Q: What surface does this minibinder cover on its target, a GIY-YIG domain-containing protein from Shewanella?

The target sequence is MTTSKKPAIVASAWFLYMVKCHNGHLYTGVTTDVSRRFAEHQAGGVKAAKFLKGKGPLTLVYQESQPDRSRALKREIAVKKLTRKQKLAMIASYENAQAKAT

The starting binder is SKLAKKLAKKLVKEAAKSDDLDEIAELIGKIVKLDFDAATIAVDKVAEKLVKKKEPEKKANEIADKFEKLNPDSQFNAESLVDKVLAYKDELQ

A model of the two together, with the target as the first chain:
């Protein structure tokens, strides 16, 4: 087994993610730390998006890494143009991949 | 295209002042009607200006709320502004 050493801080990774509301509505965002961002939305304070406040329980249903901010923004634009069916297909593929990585 | 670029420059100037959140929301709405992709890029630049101001998350949420009230039928998600503000904060740390 190989222990990995984290390198000195070079650059932040960027992520596109999606959150599902209780009513099934989907929220797409970008961040450098998906776990922290999702927890901020769940907490419902000043850092939470208003779209998500009061619509819990929230579920983190999708995430993907991007190499930098510019690519994350281009991806956000592309994903926001998708239909609901297309977004659900992305989520299903992601969930299937996560189940196989057990 | 020229009009969207002119409005985007005005939006960035307003965001740098952060004095008039209603004007910021109105300008985002005007840009959205002209060019949806340009609006997404412009919102990211707004976030870059807001992150250096007091209470940038609160301002971002207020702008998004004002945008939704002015543009109730819009598909544009101005609430992602908070995400972009927090991402800029992370990069500054």
């Amino acid at each position: 087994m190989t222990t990995s050493k984290k390198p000195a801080i070079v650059a932040s990774a960027w992520f596109l993610y999606m959150v599902k509301c209780h009513n099934g509505h989907l929220y797409t965002g970008v961040t450098t730390d998906v776990s922290r961002r999702f927890a901020e939305h769940q907490a419902g304070g000043v850092k939470a998006a208003k779209f998500l406040k009061g619509k819990g329980p929230l579920t983190l249903v999708y995430q993907e890494s991007q190499p930098d901010r510019s690519r994350a923004l281009k991806r956000e634009i592309a994903v926001k143009k998708l239909t609901r069916k297309q977004k659900l297909a992305m989520i299903a593929s992601y969930e299937n991949a996560q189940a196989k990585a057990t | 295209s020229k009009l969207a670029k002119k409005l985007a420059k005005k939006l960035v100037k307003e965001a740098a002042k952060s004095d008039d959140l209603d004007e910021i929301a109105e300008l985002i709405g005007k840009i959205v009607k002209l060019d949806f992709d340009a609006a997404t890029i412009a919102v990211d630049k707004v976030a870059e200006k807001l992150v250096k101001k007091k209470e940038p998350e609160k301002k971002a949420n207020e702008i998004a709320d004002k945008f939704e009230k002015l543009n109730p039928d819009s598909q544009f998600n101005a609430e992602s502004l908070v995400d972009k503000v927090l991402a800029y904060k992370d990069e500054l740390q």

A: The site spans several strands and the helices and loops around them, mixing aromatic and aliphatic side chains with many charged ones. All structures and binding effects here are computed predictions, with outcomes judged by a score for the modelled interface rather than by measurement.

Q: How does a variant with the binder edits K84→V and D90→W fare?

A: Both positions are in helix 5, with no contacts to assign because the starting binder has no reliable placement. The pair is inferior by the score, so the start remains the working design. The placement stays uncertain, and the two effects cannot be separated.

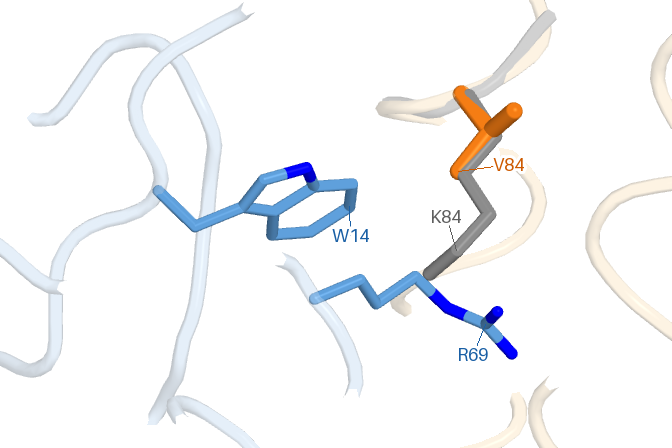
K84→V near target W14 and R69, with the old binder overlaid on the new pose, the old side chain gray, the new one orange and target residues blue. Only one of the repeated predictions is pictured each time, with dashes for its possible hydrogen bonds; the discussion ignores those that don't recur across predictions.

Q: What about A78→V?

A: A78 lies in a binder loop, also without assignable contacts. This variant is far superior by the score and becomes the working design. V78 makes no consistent contact with the target, so contacts do not explain the gain. Its branched side chain may restrict the loop's shape.

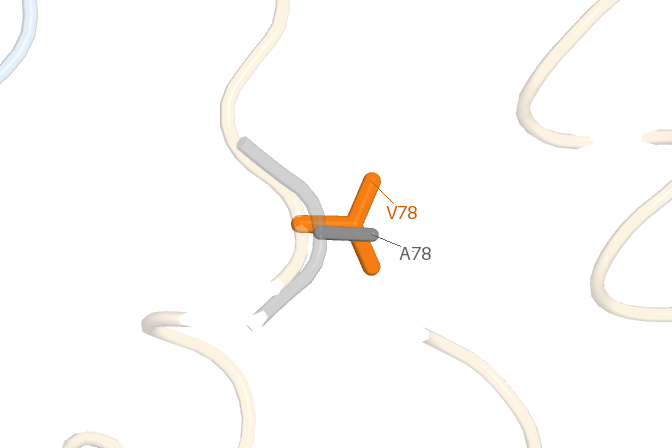
A78→V, with no target residue near enough to draw.

Q: And D90→H, in helix 5?

A: D90 hydrogen-bonds to target T32 and forms a salt bridge with target R36. Histidine is superior by the score and is kept. It hydrogen-bonds to that arginine and rests against it, suggesting that a polar ring suits this spot. Contacts also shift elsewhere, with binder T40 reaching target L73 and binder E57 reaching target K47.

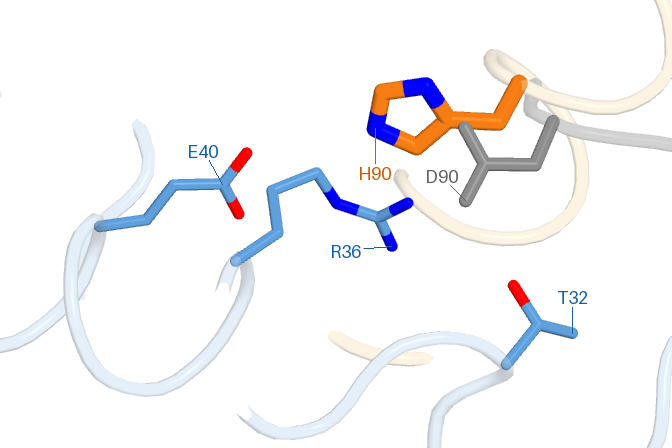
D90→H with target T32, R36 and E40.

Q: What happens with E57→H?

A: E57, in helix 4, lies against target loop residues V46 and K47. By the score the variant is far inferior, so glutamate stays. The binder can no longer be placed reliably. Perhaps the negative charge helps position it beside this lysine-rich loop.

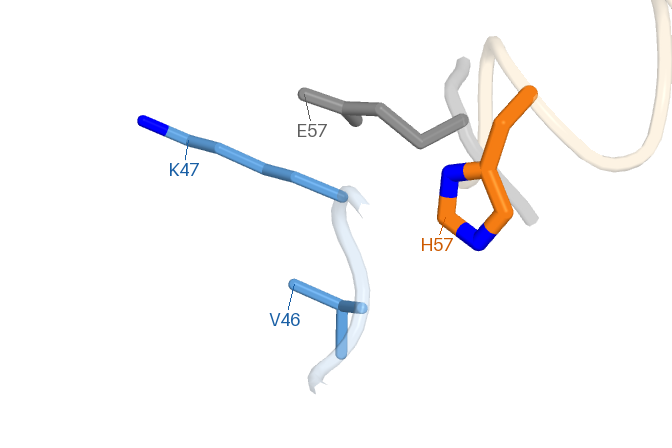
E57→H with target V46 and K47.

Q: How does N77→D compare?

A: The binder's loop residue N77 touches target K80 and hydrogen-bonds to it. Aspartate proves far inferior by the score and is dropped. No dependable pose remains, although an acid might seem suited to a lysine. The neutral amide may help shape the loop.

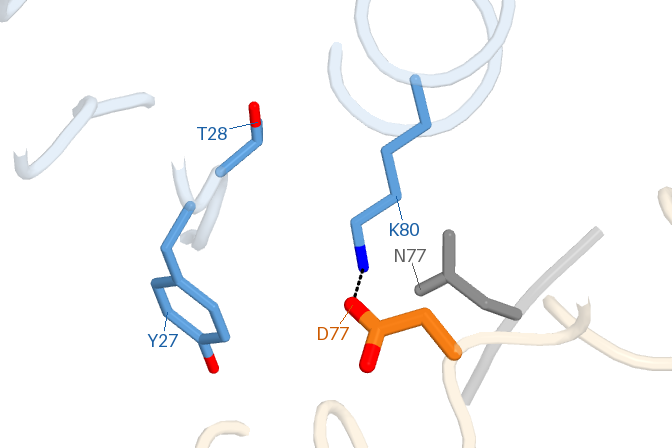
N77→D with target Y27, T28 and K80.

Q: And Q75→Y, in the same loop?

A: Q75 only grazes target K81. The edit is inferior by the score, leaving the working design unchanged. Tyrosine just brushes target K80, while binder F36 gains contact with target I77 and binder N77 bonds to the backbone of target T28. These added contacts do not explain the decline.

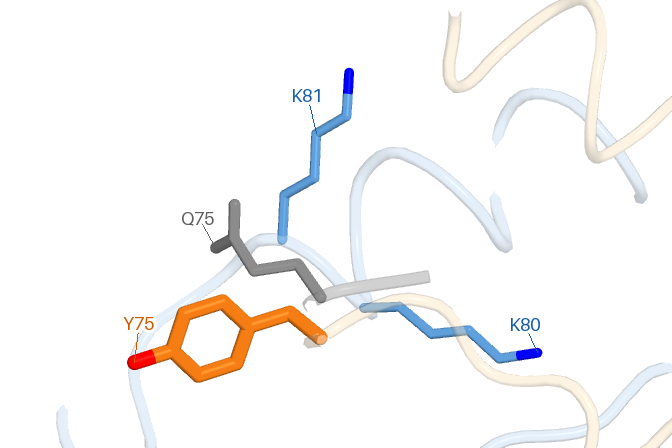
Q75→Y with target K80 and K81.

Q: What does K84→W do?

A: In the working design, K84 lies against target L73 and forms a salt bridge with target E76. Tryptophan is far inferior by the score, and lysine is retained. The pose becomes uncertain, plausibly because a bulky neutral ring cannot replace the charge pairing.

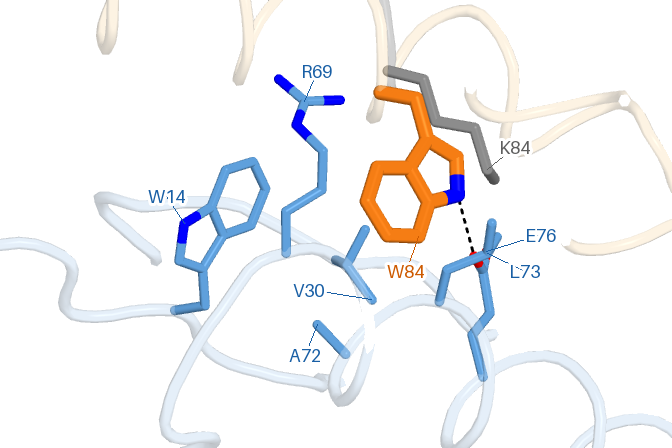
K84→W with target residues including V30, L73 and E76.

Q: What about F36→P, in helix 3?

A: F36 rests on target K81. This variant is set aside as far inferior by the score. Proline has no lasting target contact, and the interface rearranges: salt bridges form elsewhere, but binder T40 leaves target L73 and binder E57 leaves target K47. Losing the ring and constraining the backbone could both contribute.

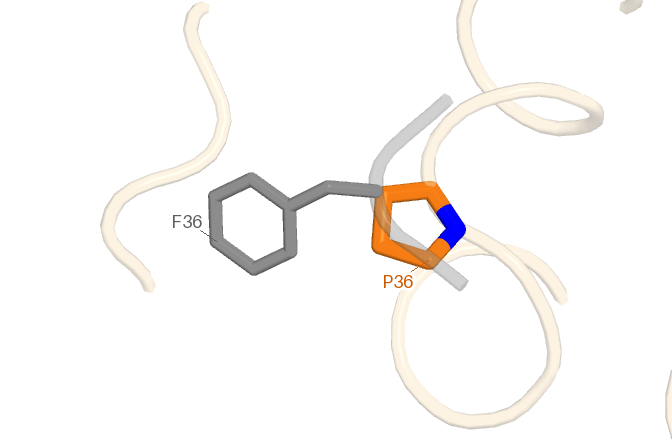
F36→P, with the old binder overlaid on the new pose and no target residue close enough to show.

Q: How do T40→I and V43→E fare together?

A: Both are in helix 3, where T40 touches target L73 and I77, and V43 has no regular target partner. The pair is superior by the score, and both edits carry forward. I40 sits against target E76 and I77, binder F36 and D37 also reach that I77, and F36 adds target K80. E43 lands near the like-charged target E76. Better nonpolar packing may outweigh that repulsion, but neither edit is tested alone.

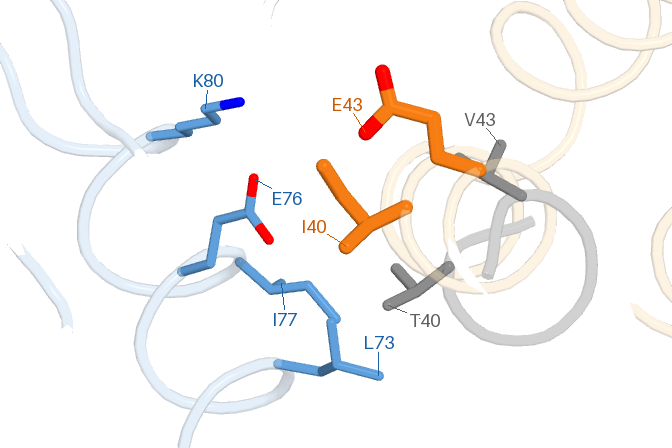
T40→I and V43→E with target L73, E76, I77 and K80.

Q: What follows from A87→F?

A: A87, in helix 5, sits against target W14. The score rates phenylalanine far inferior, so alanine stays. The ring reaches target W14, T32 and R69, but binder H90 loses its hydrogen bond to target R36 and binder D83 its packing against target Y17. The extra bulk probably displaces its neighbors.

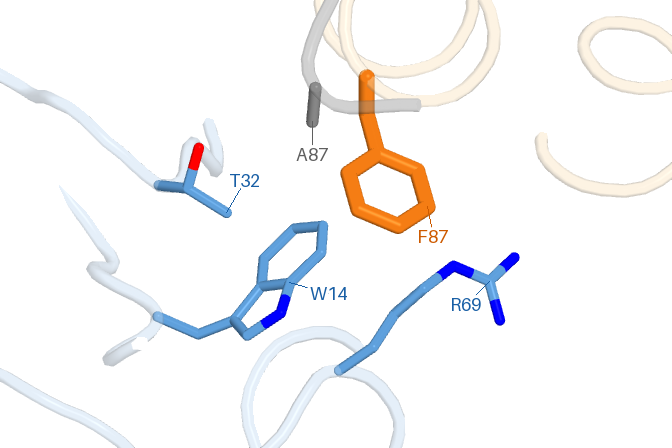
A87→F with target W14, T32 and R69.

Q: And N61→F, in helix 4?

A: N61 hydrogen-bonds to the target backbone at V46 and A48. The result is far inferior by the score and is not kept. Phenylalanine lies against target V46 and K47, while binder E79 shifts from target Y27 toward target A49 and K50. A likely cause is that the ring cannot supply the amide's hydrogen bonds.

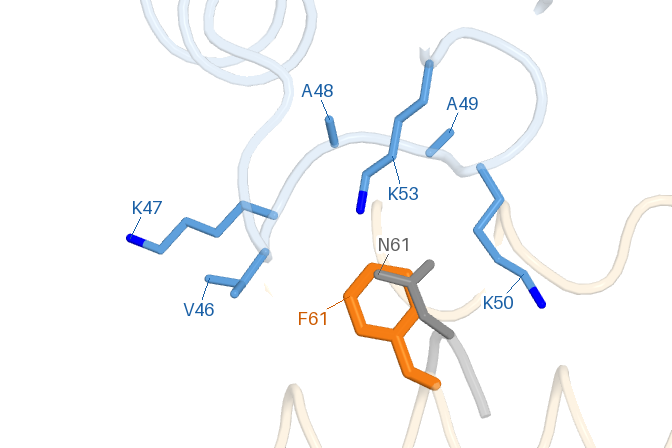
N61→F with target residues including V46, K47, A48 and K50.

Q: How about L86→I?

A: L86, in helix 5, touches target R37 and K47. Isoleucine is superior by the score and joins the working design. It keeps only the K47 contact, while binder E48 gains a salt bridge to target R69. The different branching may let the binder settle more favorably.

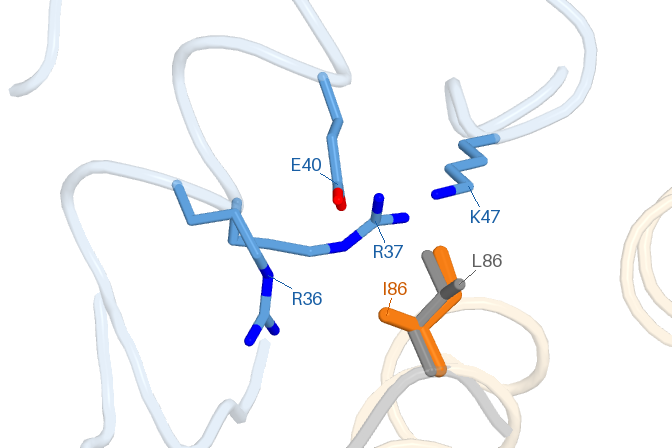
L86→I with target R36, R37, E40 and K47.

Q: What does V82→E give?

A: V82, also in helix 5, rests against target A49. Glutamate comes out inferior by the score, so valine remains. The new side chain contacts target K47 instead, and binder N61 loses its bonds to the target backbone at A48 and K50. A compact nonpolar group seems to fit better beside this loop.

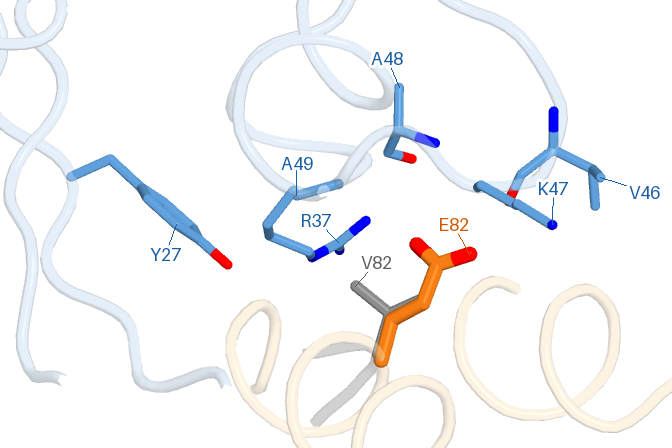
V82→E with target residues including K47, A48 and A49.

Q: And D83→A combined with K84→G?

A: D83 hydrogen-bonds to target Y17, Y27 and the V30 backbone, and pairs with target R37. K84 touches target V30 and L73 and pairs with target E76. By the score this variant is far inferior, and neither edit is kept. It has no trustworthy pose. Stripping out the polar network is a likely cause, and glycine may loosen helix 5, but the edits' shares are unknown.

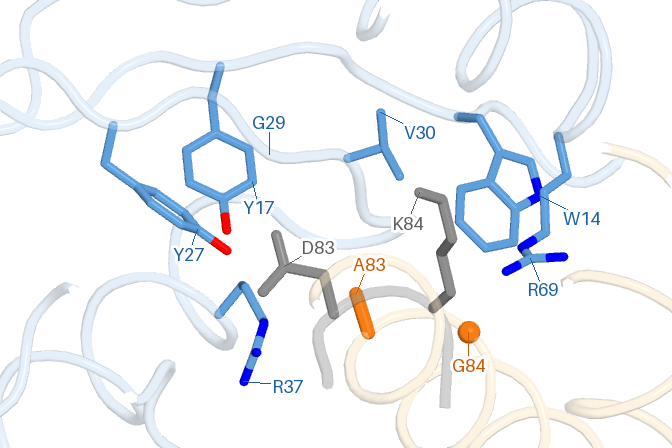
D83→A and K84→G with target residues including Y17, Y27, V30 and R37.

Q: What about D83→E alone?

A: D83 starts from that same network with target Y17, Y27, V30 and R37. Glutamate is far inferior by the score, so aspartate stays. The tyrosine hydrogen bonds and the salt bridge survive, but the bond to the target's V30 backbone goes, as do backbone bonds involving binder N61 and E79. With charge unchanged, the extra length appears to be the problem.

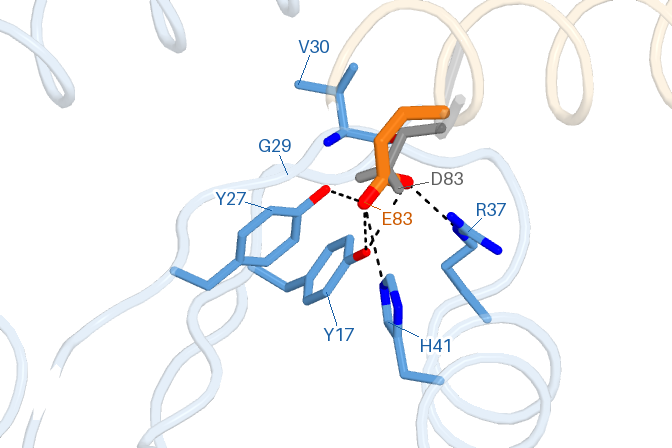
D83→E with target residues including Y17, Y27, V30 and R37.

Q: How does D44→E turn out?

A: From helix 3, D44 forms a salt bridge with target R69 and touches target L73. The edit is inferior by the score and is left out. Both contacts persist, but binder E79 loses its salt bridge to target K80 and binder D83 its packing against target R37. Fitting the longer acid may nudge the binder.

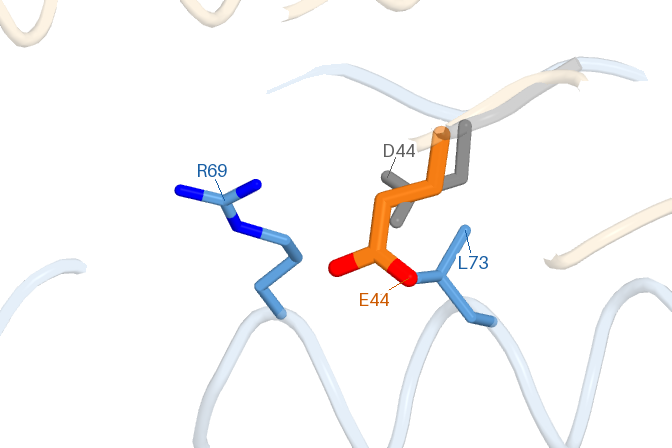
D44→E with target R69 and L73.

Q: And E91→W?

A: E91, in helix 5, lies against target W14 and hydrogen-bonds to it. The score places this variant as inferior, and glutamate is retained. Tryptophan touches target A11 and W14 without that bond, and binder E79 loses its salt bridge to target K80. Added packing apparently fails to repay the lost polar contacts.

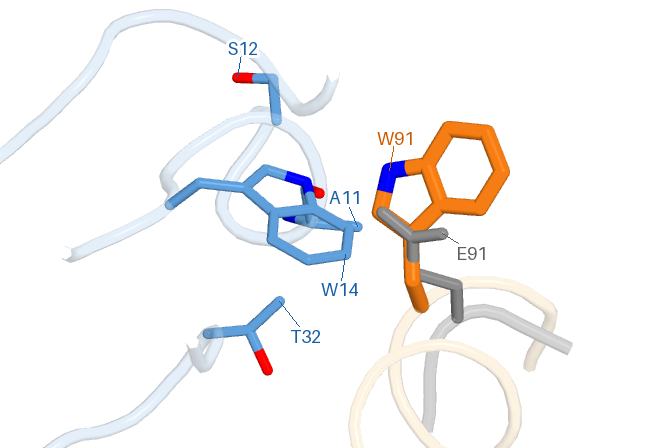
E91→W with target A11, S12, W14 and T32.

Q: What happens with K84→M?

A: K84 runs along target V30 and L73 and pairs its charge with target E76. Methionine is far inferior by the score and is not adopted. The binder takes a different pose, with M84 against target W14 and R69. Since methionine is similarly long but neutral, the charge likely helps set the pose, consistent with the other replacements here.

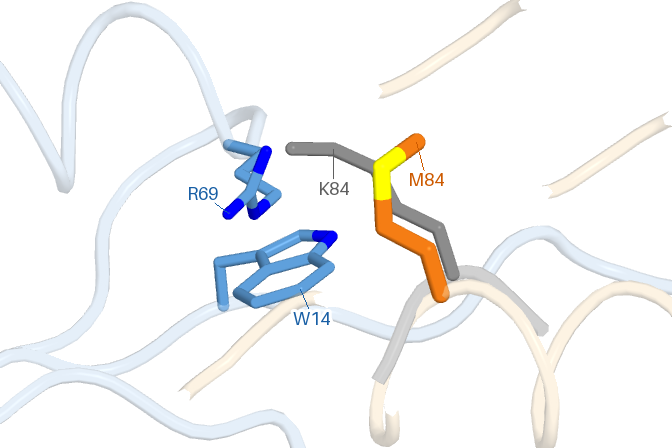
K84→M near target W14 and R69, with the old binder overlaid on the new pose.

Q: Which design is best overall?

A: The working design carrying A78→V, D90→H, T40→I, V43→E and L86→I. It is far superior to the start by the score, and its interface is predicted with confidence.

Its sequence is SKLAKKLAKKLVKEAAKSDDLDEIAELIGKIVKLDFDAAIIAEDKVAEKLVKKKEPEKKANEIADKFEKLNPDSQFNVESLVDKVIAYKHELQ

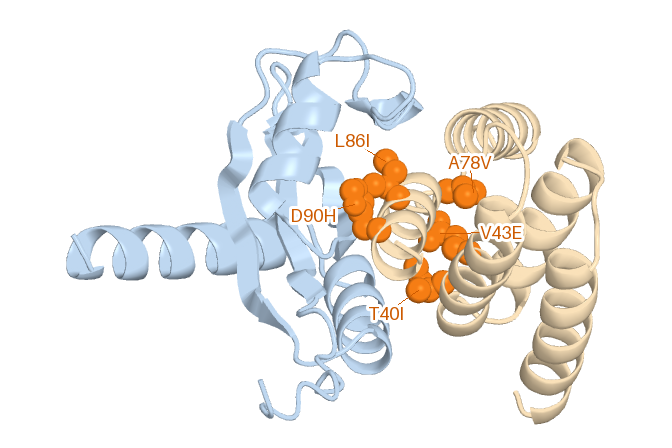
The final complex, with the target pale blue, the binder pale orange and side chains that differ from the start as orange spheres.

Q: What does this target want from a binder?

A: The predictions favor a closely fitted polar center on binder helix 5: a short acid at 83 for target Y17, Y27, V30 and R37, and lysine at 84 for target E76. Around it they favor valine at 82, isoleucine at 86 and histidine at 90, with a small residue at 87 and glutamate at 91 against target W14.

On helix 4, they favor E57 and the hydrogen-bonding N61 beside the target's V46 loop. On helix 3, they favor F36 against target I77, K80 and K81, and a short acid at 44 for target R69, while I40 is supported only together with E43. In the binder's loop, Q75, N77 and V78 are preferred, though none has a steady target contact in the final model.

They argue against neutral residues at binder position 84, longer acids at 44 or 83, acids at 77 or 82, proline at 36, and large aromatic rings at 61, 87 or 91, where new contacts come at the expense of existing hydrogen bonds.